# Tuning a nanobody against an ABM domain protein

The target was an ABM domain-containing protein from the Terrabacteria group. Its binding site combined a largely hydrophobic helical surface with an adjoining loop.

Target sequence: MNKDKKMTHTSMAYFSCKEGMGEVLLPAVLEGLTETRAFEGNLSIHTFVDQDNSDRIILWEQWATRENYEAYLHWRVETGMIEGLTPFLTEPPQFTHLEPKD

Starting binder, a 125-residue nanobody: EVQLLESGGGEVQPGGSLRLSCAASGFTDGNIAESWYRQAPGKQREWVSTIYDDGSTKYAESVKGRFTISRDNAKNTLYLQMSSLRAEDTAVYYCAKVTRGGRGGGGFFNLTLYWGQGTLVTVKP

Predicted starting complex, target first:
């Protein structure tokens, strides 16, 4: 078993956009990732859009620790992320903490 | 104090053409994208087209090849040129604008979505 993988934290964010809003929101999401990649503990972040539905945006992330990710999320919430996203989404953004199985 | 005002709607025969305008005023924040949406009676509002700040455009499949979105930056006006109109294009058409605030932090948390009041397009049977 690779012990280095047990020390990192994997997360996903899922934005379910209103019809036509995914294409509008995507450039802003990508721009905001500059600060994400500079945040303490970020190891990587990759953005995906469902090929069959451009209103589904997915972020796949690696962080050094879960505490690093939670501090990042706290900062985004405190600086208005939820209020800024809500008009574009059909439901609240979902943030998940993932346990690797391989 | 910000405002989006649509105009150019009206009645048209099938196969006809119309140009919709959306005059923007009072905006000081950075533009990300401008869009047209429409809402037919008894239906959900649906996306029609978007033009991004870099000039690239996207269209819903139902209007591709018939509608053209464009922008006049000197007049702060968004356009939708509609041609080959069909009965199913009858709807109230809305413009929408997404801007970015200038406060710091992550860019996507400072987005604001604005809507116009709408302009009615009726394609006669």
């Amino acid at each position: 078993m690779n012990k280095d993988k047990k020390m990192t934290h994997t997360s996903m964010a899922y934005f379910s956009c209103k019809e036509g809003m995914g294409e509008v929101l995507l450039p802003a999401v990508l721009e905001g990732l500059t600060e994400t990649r500079a945040f303490e503990g970020n190891l990587s972040i990759h953005t995906f859009v469902d090929q069959d539905n451009s209103d589904r945006i997915i972020l796949w992330e690696q962080w050094a620790t879960r505490e690093n990710y939670e501090a990042y999320l706290h900062w985004r919430v405190e600086t208005g992320m939820i209020e800024g996203l809500t008009p574009f989404l059909t439901e609240p953004p979902q943030f998940t903490h993932l346990e690797p199985k391989d | 104090e910000v405002q989006l005002l649509e105009s150019g709607g009206g009645e048209v025969q099938p196969g006809g053409s119309l140009r919709l305008s959306c005059a923007a005023s009072g905006f000081t924040d950075g533009n990300i994208a401008e869009s047209w949406y429409r809402q037919a009676p008894g239906k959900q509002r649906e996306w029609v087209s978007t033009i991004y700040d870099d000039g690239s455009t996207k269209y819903a499949e139902s209007v591709k090849g018939r509608f053209t979105i464009s922008r006049d930056n000197a007049k702060n006006t968004l356009y939708l040129q509609m041609s080959s109109l069909r009965a199913e294009d009858t709807a109230v058409y809305y413009c929408a604008k997404v801007t970015r605030g200038g406060r710091g932090g992550g860019g996507f948390f400072n987005l604001t979505l604005y809507w116009g009041q709408g302009t009615l397009v009726t394609v006669k049977p």

On the target, the site took in the loop from K18 to V24 and helical residues within L25–L33 and R76–F88. The starting nanobody met the loop mainly through its framework, CDR1 and CDR2, while CDR3 lay against the helices. Numbering runs sequentially along each chain and follows no antibody scheme.

Every structure and binding outcome here was predicted, not measured. Each variant was built on the best design so far.

## 1. V98L

The predicted interface score for V98L, in CDR3, was far worse than that of the starting design. Valine had rested against the target's V24 and F88, whereas the leucine variant could not be placed reliably. Leucine is just as hydrophobic but reaches farther, so the space may have been too tight.

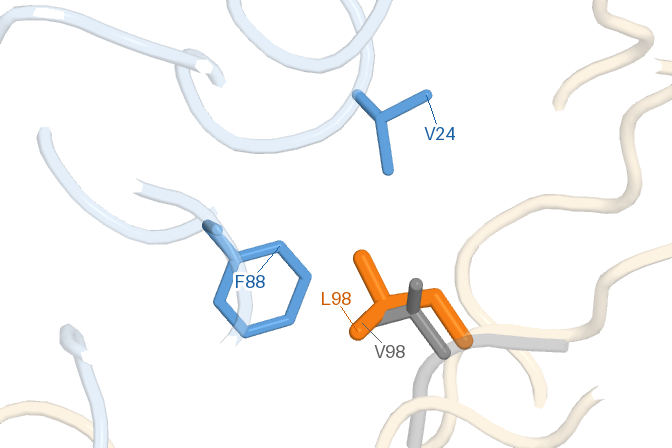
V98L beside target V24 and F88, with the old side chain in gray, the new one in orange and target residues in blue. Here and below, any dashes link polar atoms that lie close in one sampled model; the description keeps to bonds found in a majority of the models.

## 2. G105R

The modelled interaction of the G105R variant kept roughly the strength of the starting design. Neither glycine nor arginine made a lasting contact from this CDR3 position, so the added charge apparently found no partner.

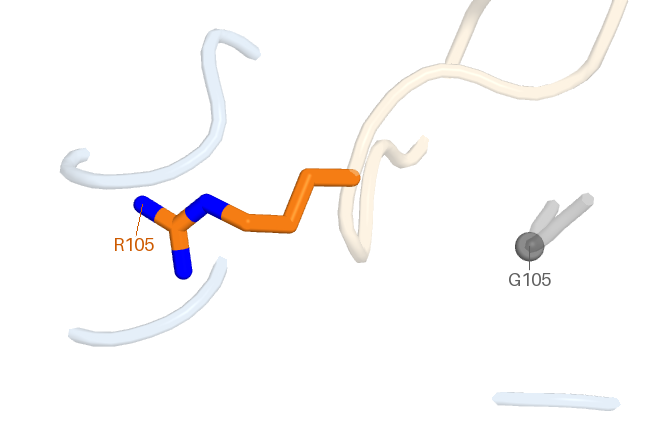
G105R, with the old binder laid onto the new pose and no target residue close enough to draw.

## 3. R100S

By the model's reckoning, R100S bound about as well as the start. This CDR3 arginine had formed a salt bridge with the target's E31. The short serine lost it, and binder A33 also slipped off target V24. The bridge may have been worth little, as is common when water competes for the charges.

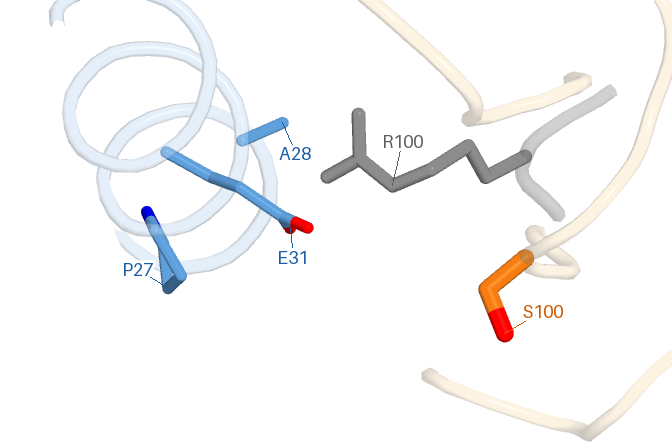
R100S near target P27, A28 and E31.

## 4. R100Y

The computed score for R100Y was also about level with the start. Tyrosine only grazed the target's E31, while binder F108 gained a contact with target F15. Trading the charge for a ring brought no clear benefit, and the starting design stayed in place.

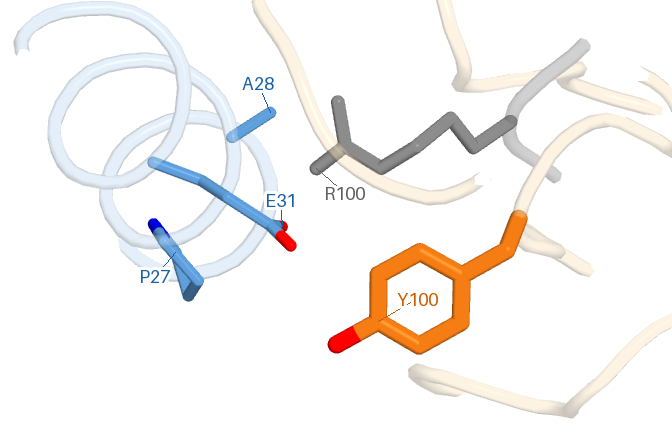
R100Y near target P27, A28 and E31.

## 5. G104K

With G104K, the predicted interaction gained strength over the start. Neither residue held a steady contact with the target, so the contacts do not explain the gain. Replacing a flexible glycine might have changed the shapes CDR3 preferred. The edit was carried forward.

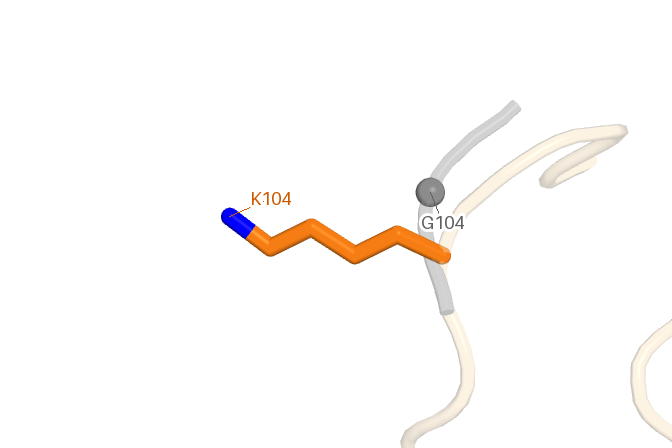
G104K, with no target residue near enough to be shown.

## 6. F108P

The model rated F108P a weaker binder than the best design so far. This CDR3 phenylalanine had nestled among the target's F15, V29, G32, L33, R76 and M81. Proline kept G32 and R76 and picked up E35 and W75, while contacts along the target's loop rearranged. Its small ring probably could not replace the lost hydrophobic packing.

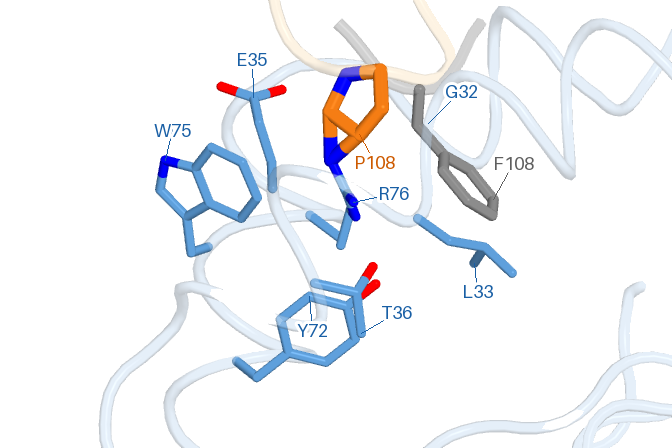
F108P among target residues including G32, L33, E35, W75 and R76.

## 7. G106H

The predicted score for G106H was better than that of the best design so far. Glycine at this CDR3 position had only brushed the target, but histidine settled against target W75 and T79. Its ring plausibly supplied packing surface that glycine lacked. G106H joined G104K.

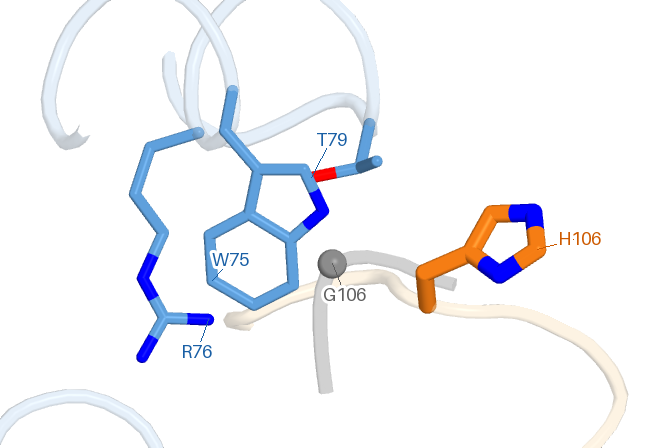
G106H beside target W75, R76 and T79.

## 8. F108P with H106 in place

Tried on the updated design, F108P lost a great deal of predicted strength. Phenylalanine had touched the target's V29, G32, R76 and M81, and proline retained only G32. The binder's neighboring F109 also left target L25 and G84 and met R76, suggesting that proline disturbed this stretch of CDR3. F108 stayed.

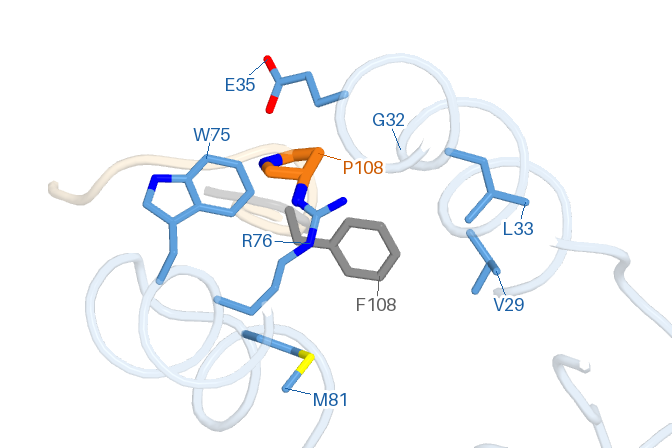
F108P among target residues including V29, G32, R76 and M81.

## 9. F109G

F109G was modelled as a weaker binder than the best design so far. This CDR3 ring had covered the target's L25, V29, M81, G84 and L85, while glycine scarcely reached A28. Removing the side chain likely left a hydrophobic patch uncovered and may have loosened the loop.

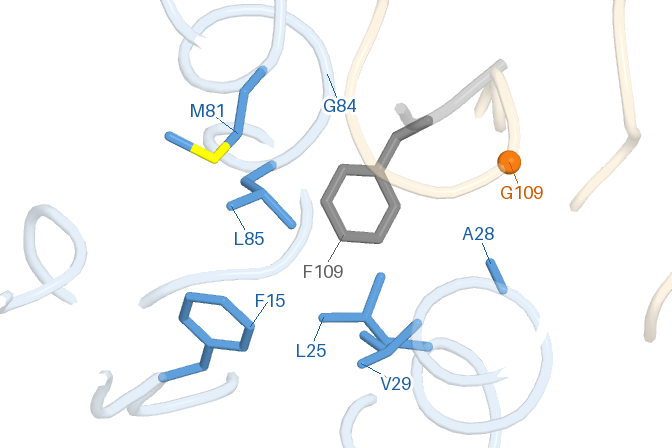
F109G with target residues including L25, A28, V29, M81 and L85.

## 10. F109I

The computed score for F109I beat that of the best design so far. Isoleucine held on to the target's L25, V29, G84 and L85 and exchanged M81 for A28, while binder F108 gained target F15. A compact, branched hydrophobe may have fitted better between the helices and left its neighbor more room. The edit was kept.

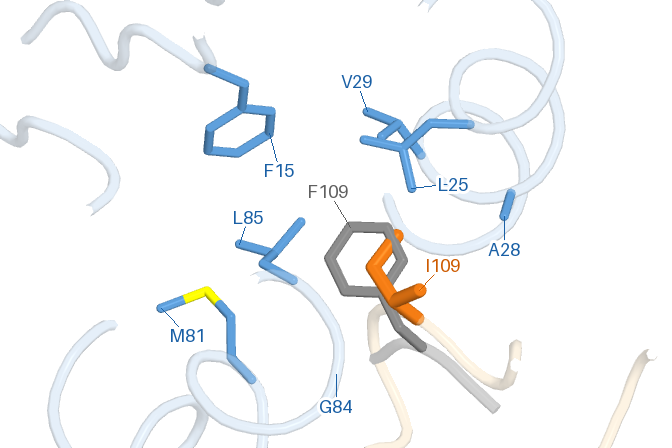
F109I with target residues including F15, L25, A28, V29 and L85.

## 11. L111Y

The predicted interaction grew stronger with L111Y, farther along CDR3. Leucine had touched the target's L25, A28 and F88. Tyrosine kept A28 and F88, and binder Y52 lost a hydrogen bond to target E23. Those contacts alone do not explain the gain, though an aromatic ring may have suited the surface beside F88. This became the best design so far.

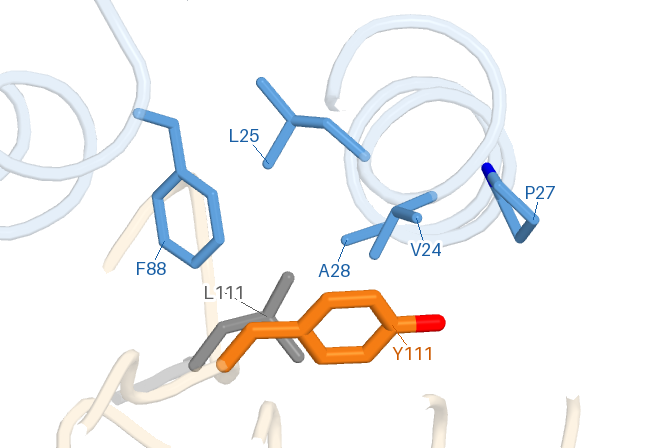
L111Y near target V24, L25, P27, A28 and F88.

## 12. F108I

By the model's reckoning, F108I was a far weaker binder than the best design so far. Phenylalanine had filled a pocket lined by the target's F15, V29, G32, L33, R76, M81 and L85. Isoleucine found no stable contact, and binder I109 lost target L25, A28 and V29. Hydrophobicity alone seemed insufficient without the ring's reach and flat shape.

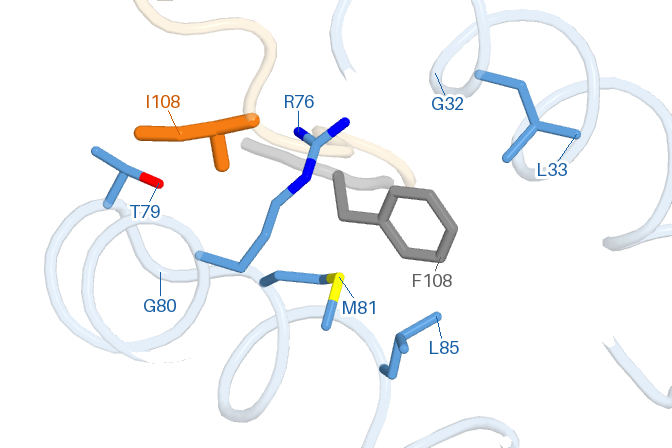
F108I among target residues including G32, L33, R76, M81 and L85.

## 13. R100V

The predicted score for R100V about matched that of the best design so far. Valine gave up the salt bridge to target E31 and made no steady contact in its place. As with serine and tyrosine, the bridge appeared dispensable, but with nothing gained, R100 remained.

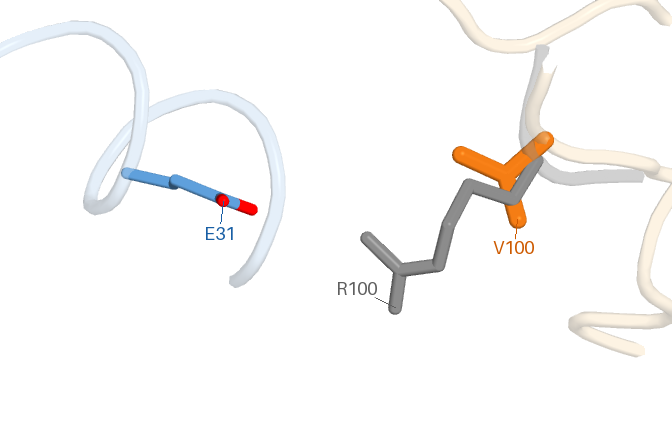
R100V near target E31.

## 14. A33Y

The modelled interaction weakened sharply with A33Y, in CDR1. Alanine's methyl group had sat against the target's V24, and the tyrosine variant yielded no trustworthy binding arrangement. There was probably no room for a large ring so close to the target's loop.

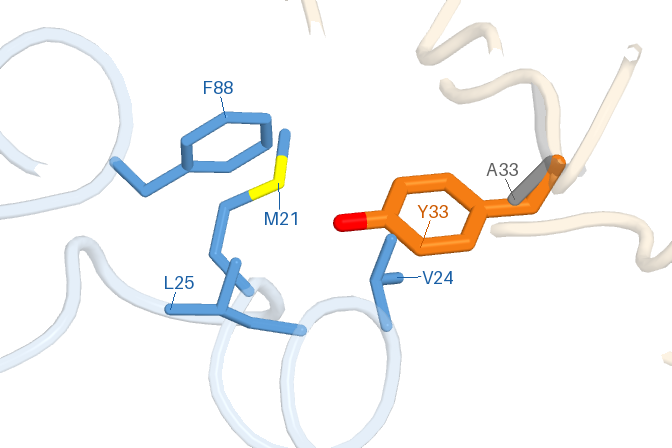
A33Y laid onto the earlier design's pose, with target M21, V24, L25 and F88.

## 15. L113D

L113D was predicted to bind far more weakly than the best design so far. This CDR3 leucine had lain against the target's M21, P87 and F88. With aspartate, the model could not settle on a convincing complex. Burying a charge among nonpolar groups is costly, which likely compounded the loss of packing.

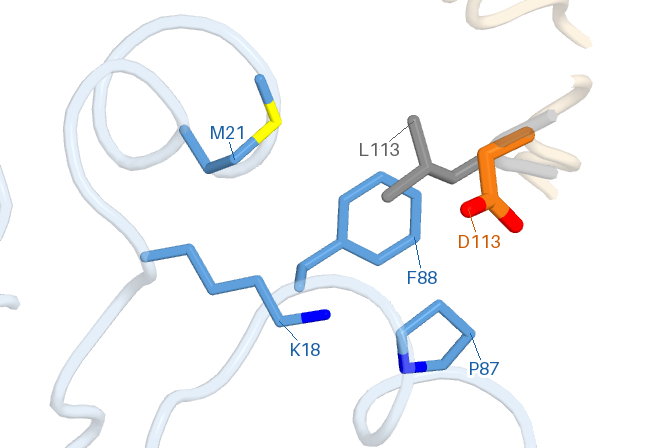
L113D beside target K18, M21, P87 and F88.

## 16. Y111F

The computed score for Y111F was about equal to that of the best design so far. Phenylalanine preserved the contacts with target A28 and F88 and added P27. This suggested that the ring mattered more than tyrosine's hydroxyl. Y111 was retained.

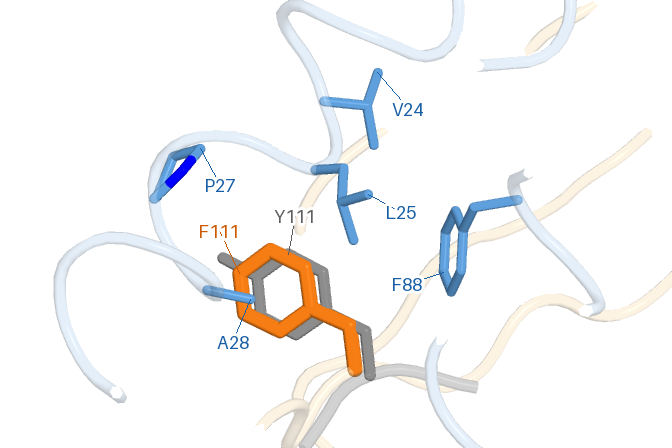
Y111F near target V24, L25, P27, A28 and F88.

## 17. T50M

T50M, in CDR2, left the predicted strength about unchanged. Threonine had only skimmed the target's G20 and V24. The longer methionine pressed against both, and binder Y52 regained its hydrogen bond to target E23. The extra contacts brought no clear advantage, and the edit was not kept.

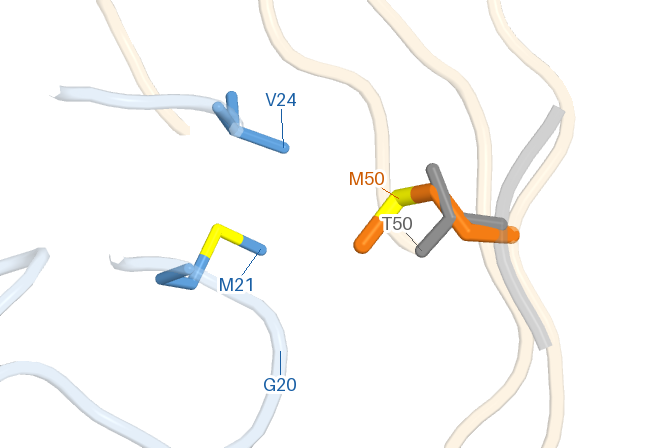
T50M beside target G20, M21 and V24.

## 18. Y52S

The model judged Y52S about as good a binder as the best design so far. The CDR2 tyrosine had leaned on the target's E23 and V24, and serine held neither. Binder K58 gained packing against E23, perhaps offsetting the loss. Y52 stayed.

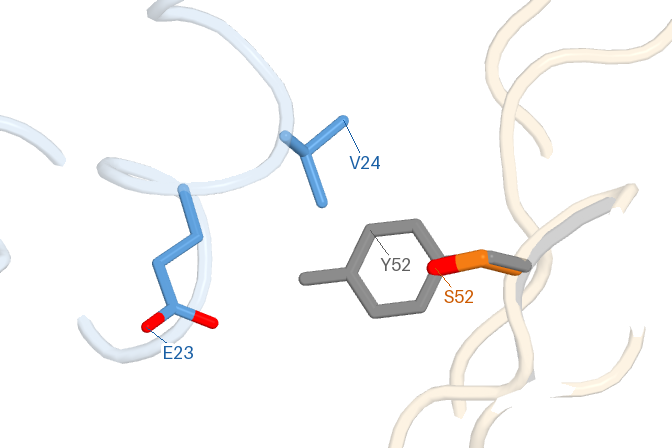
Y52S near target E23 and V24.

## The best design overall

The best design was variant 11, carrying G104K/G106H/F109I/L111Y. Its predicted binding was far better than the start's, and its interface was modelled with confidence.

Final sequence: EVQLLESGGGEVQPGGSLRLSCAASGFTDGNIAESWYRQAPGKQREWVSTIYDDGSTKYAESVKGRFTISRDNAKNTLYLQMSSLRAEDTAVYYCAKVTRGGRKGHGFINYTLYWGQGTLVTVKP

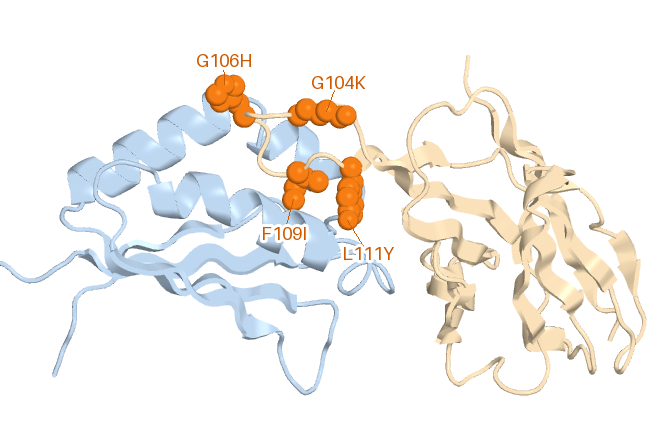
The final complex, with the target in pale blue, the binder in pale orange and the side chains of G104K/G106H/F109I/L111Y as orange spheres.

## What this target wants from a binder

The predictions favored a well-fitted hydrophobic CDR3 against the target's helices. On the binder, that meant phenylalanine at 108, isoleucine at 109, either tyrosine or phenylalanine at 111, and leucine at 113. Histidine at 106 and lysine at 104 were preferred to glycine, the latter without an evident contact.

Framework residues Y37, W47 and K58 met the target's loop through hydrogen bonds to E19 and a salt bridge to E23, though no edit tested their importance. Binder positions 50, 52, 100 and 105 tolerated the substitutions tried, even when contacts came or went.

The models argued against extra bulk at binder A33 and V98, both facing target V24. They also disfavored proline or isoleucine at 108, glycine at 109, and aspartate at 113, where the target offered a nonpolar surface.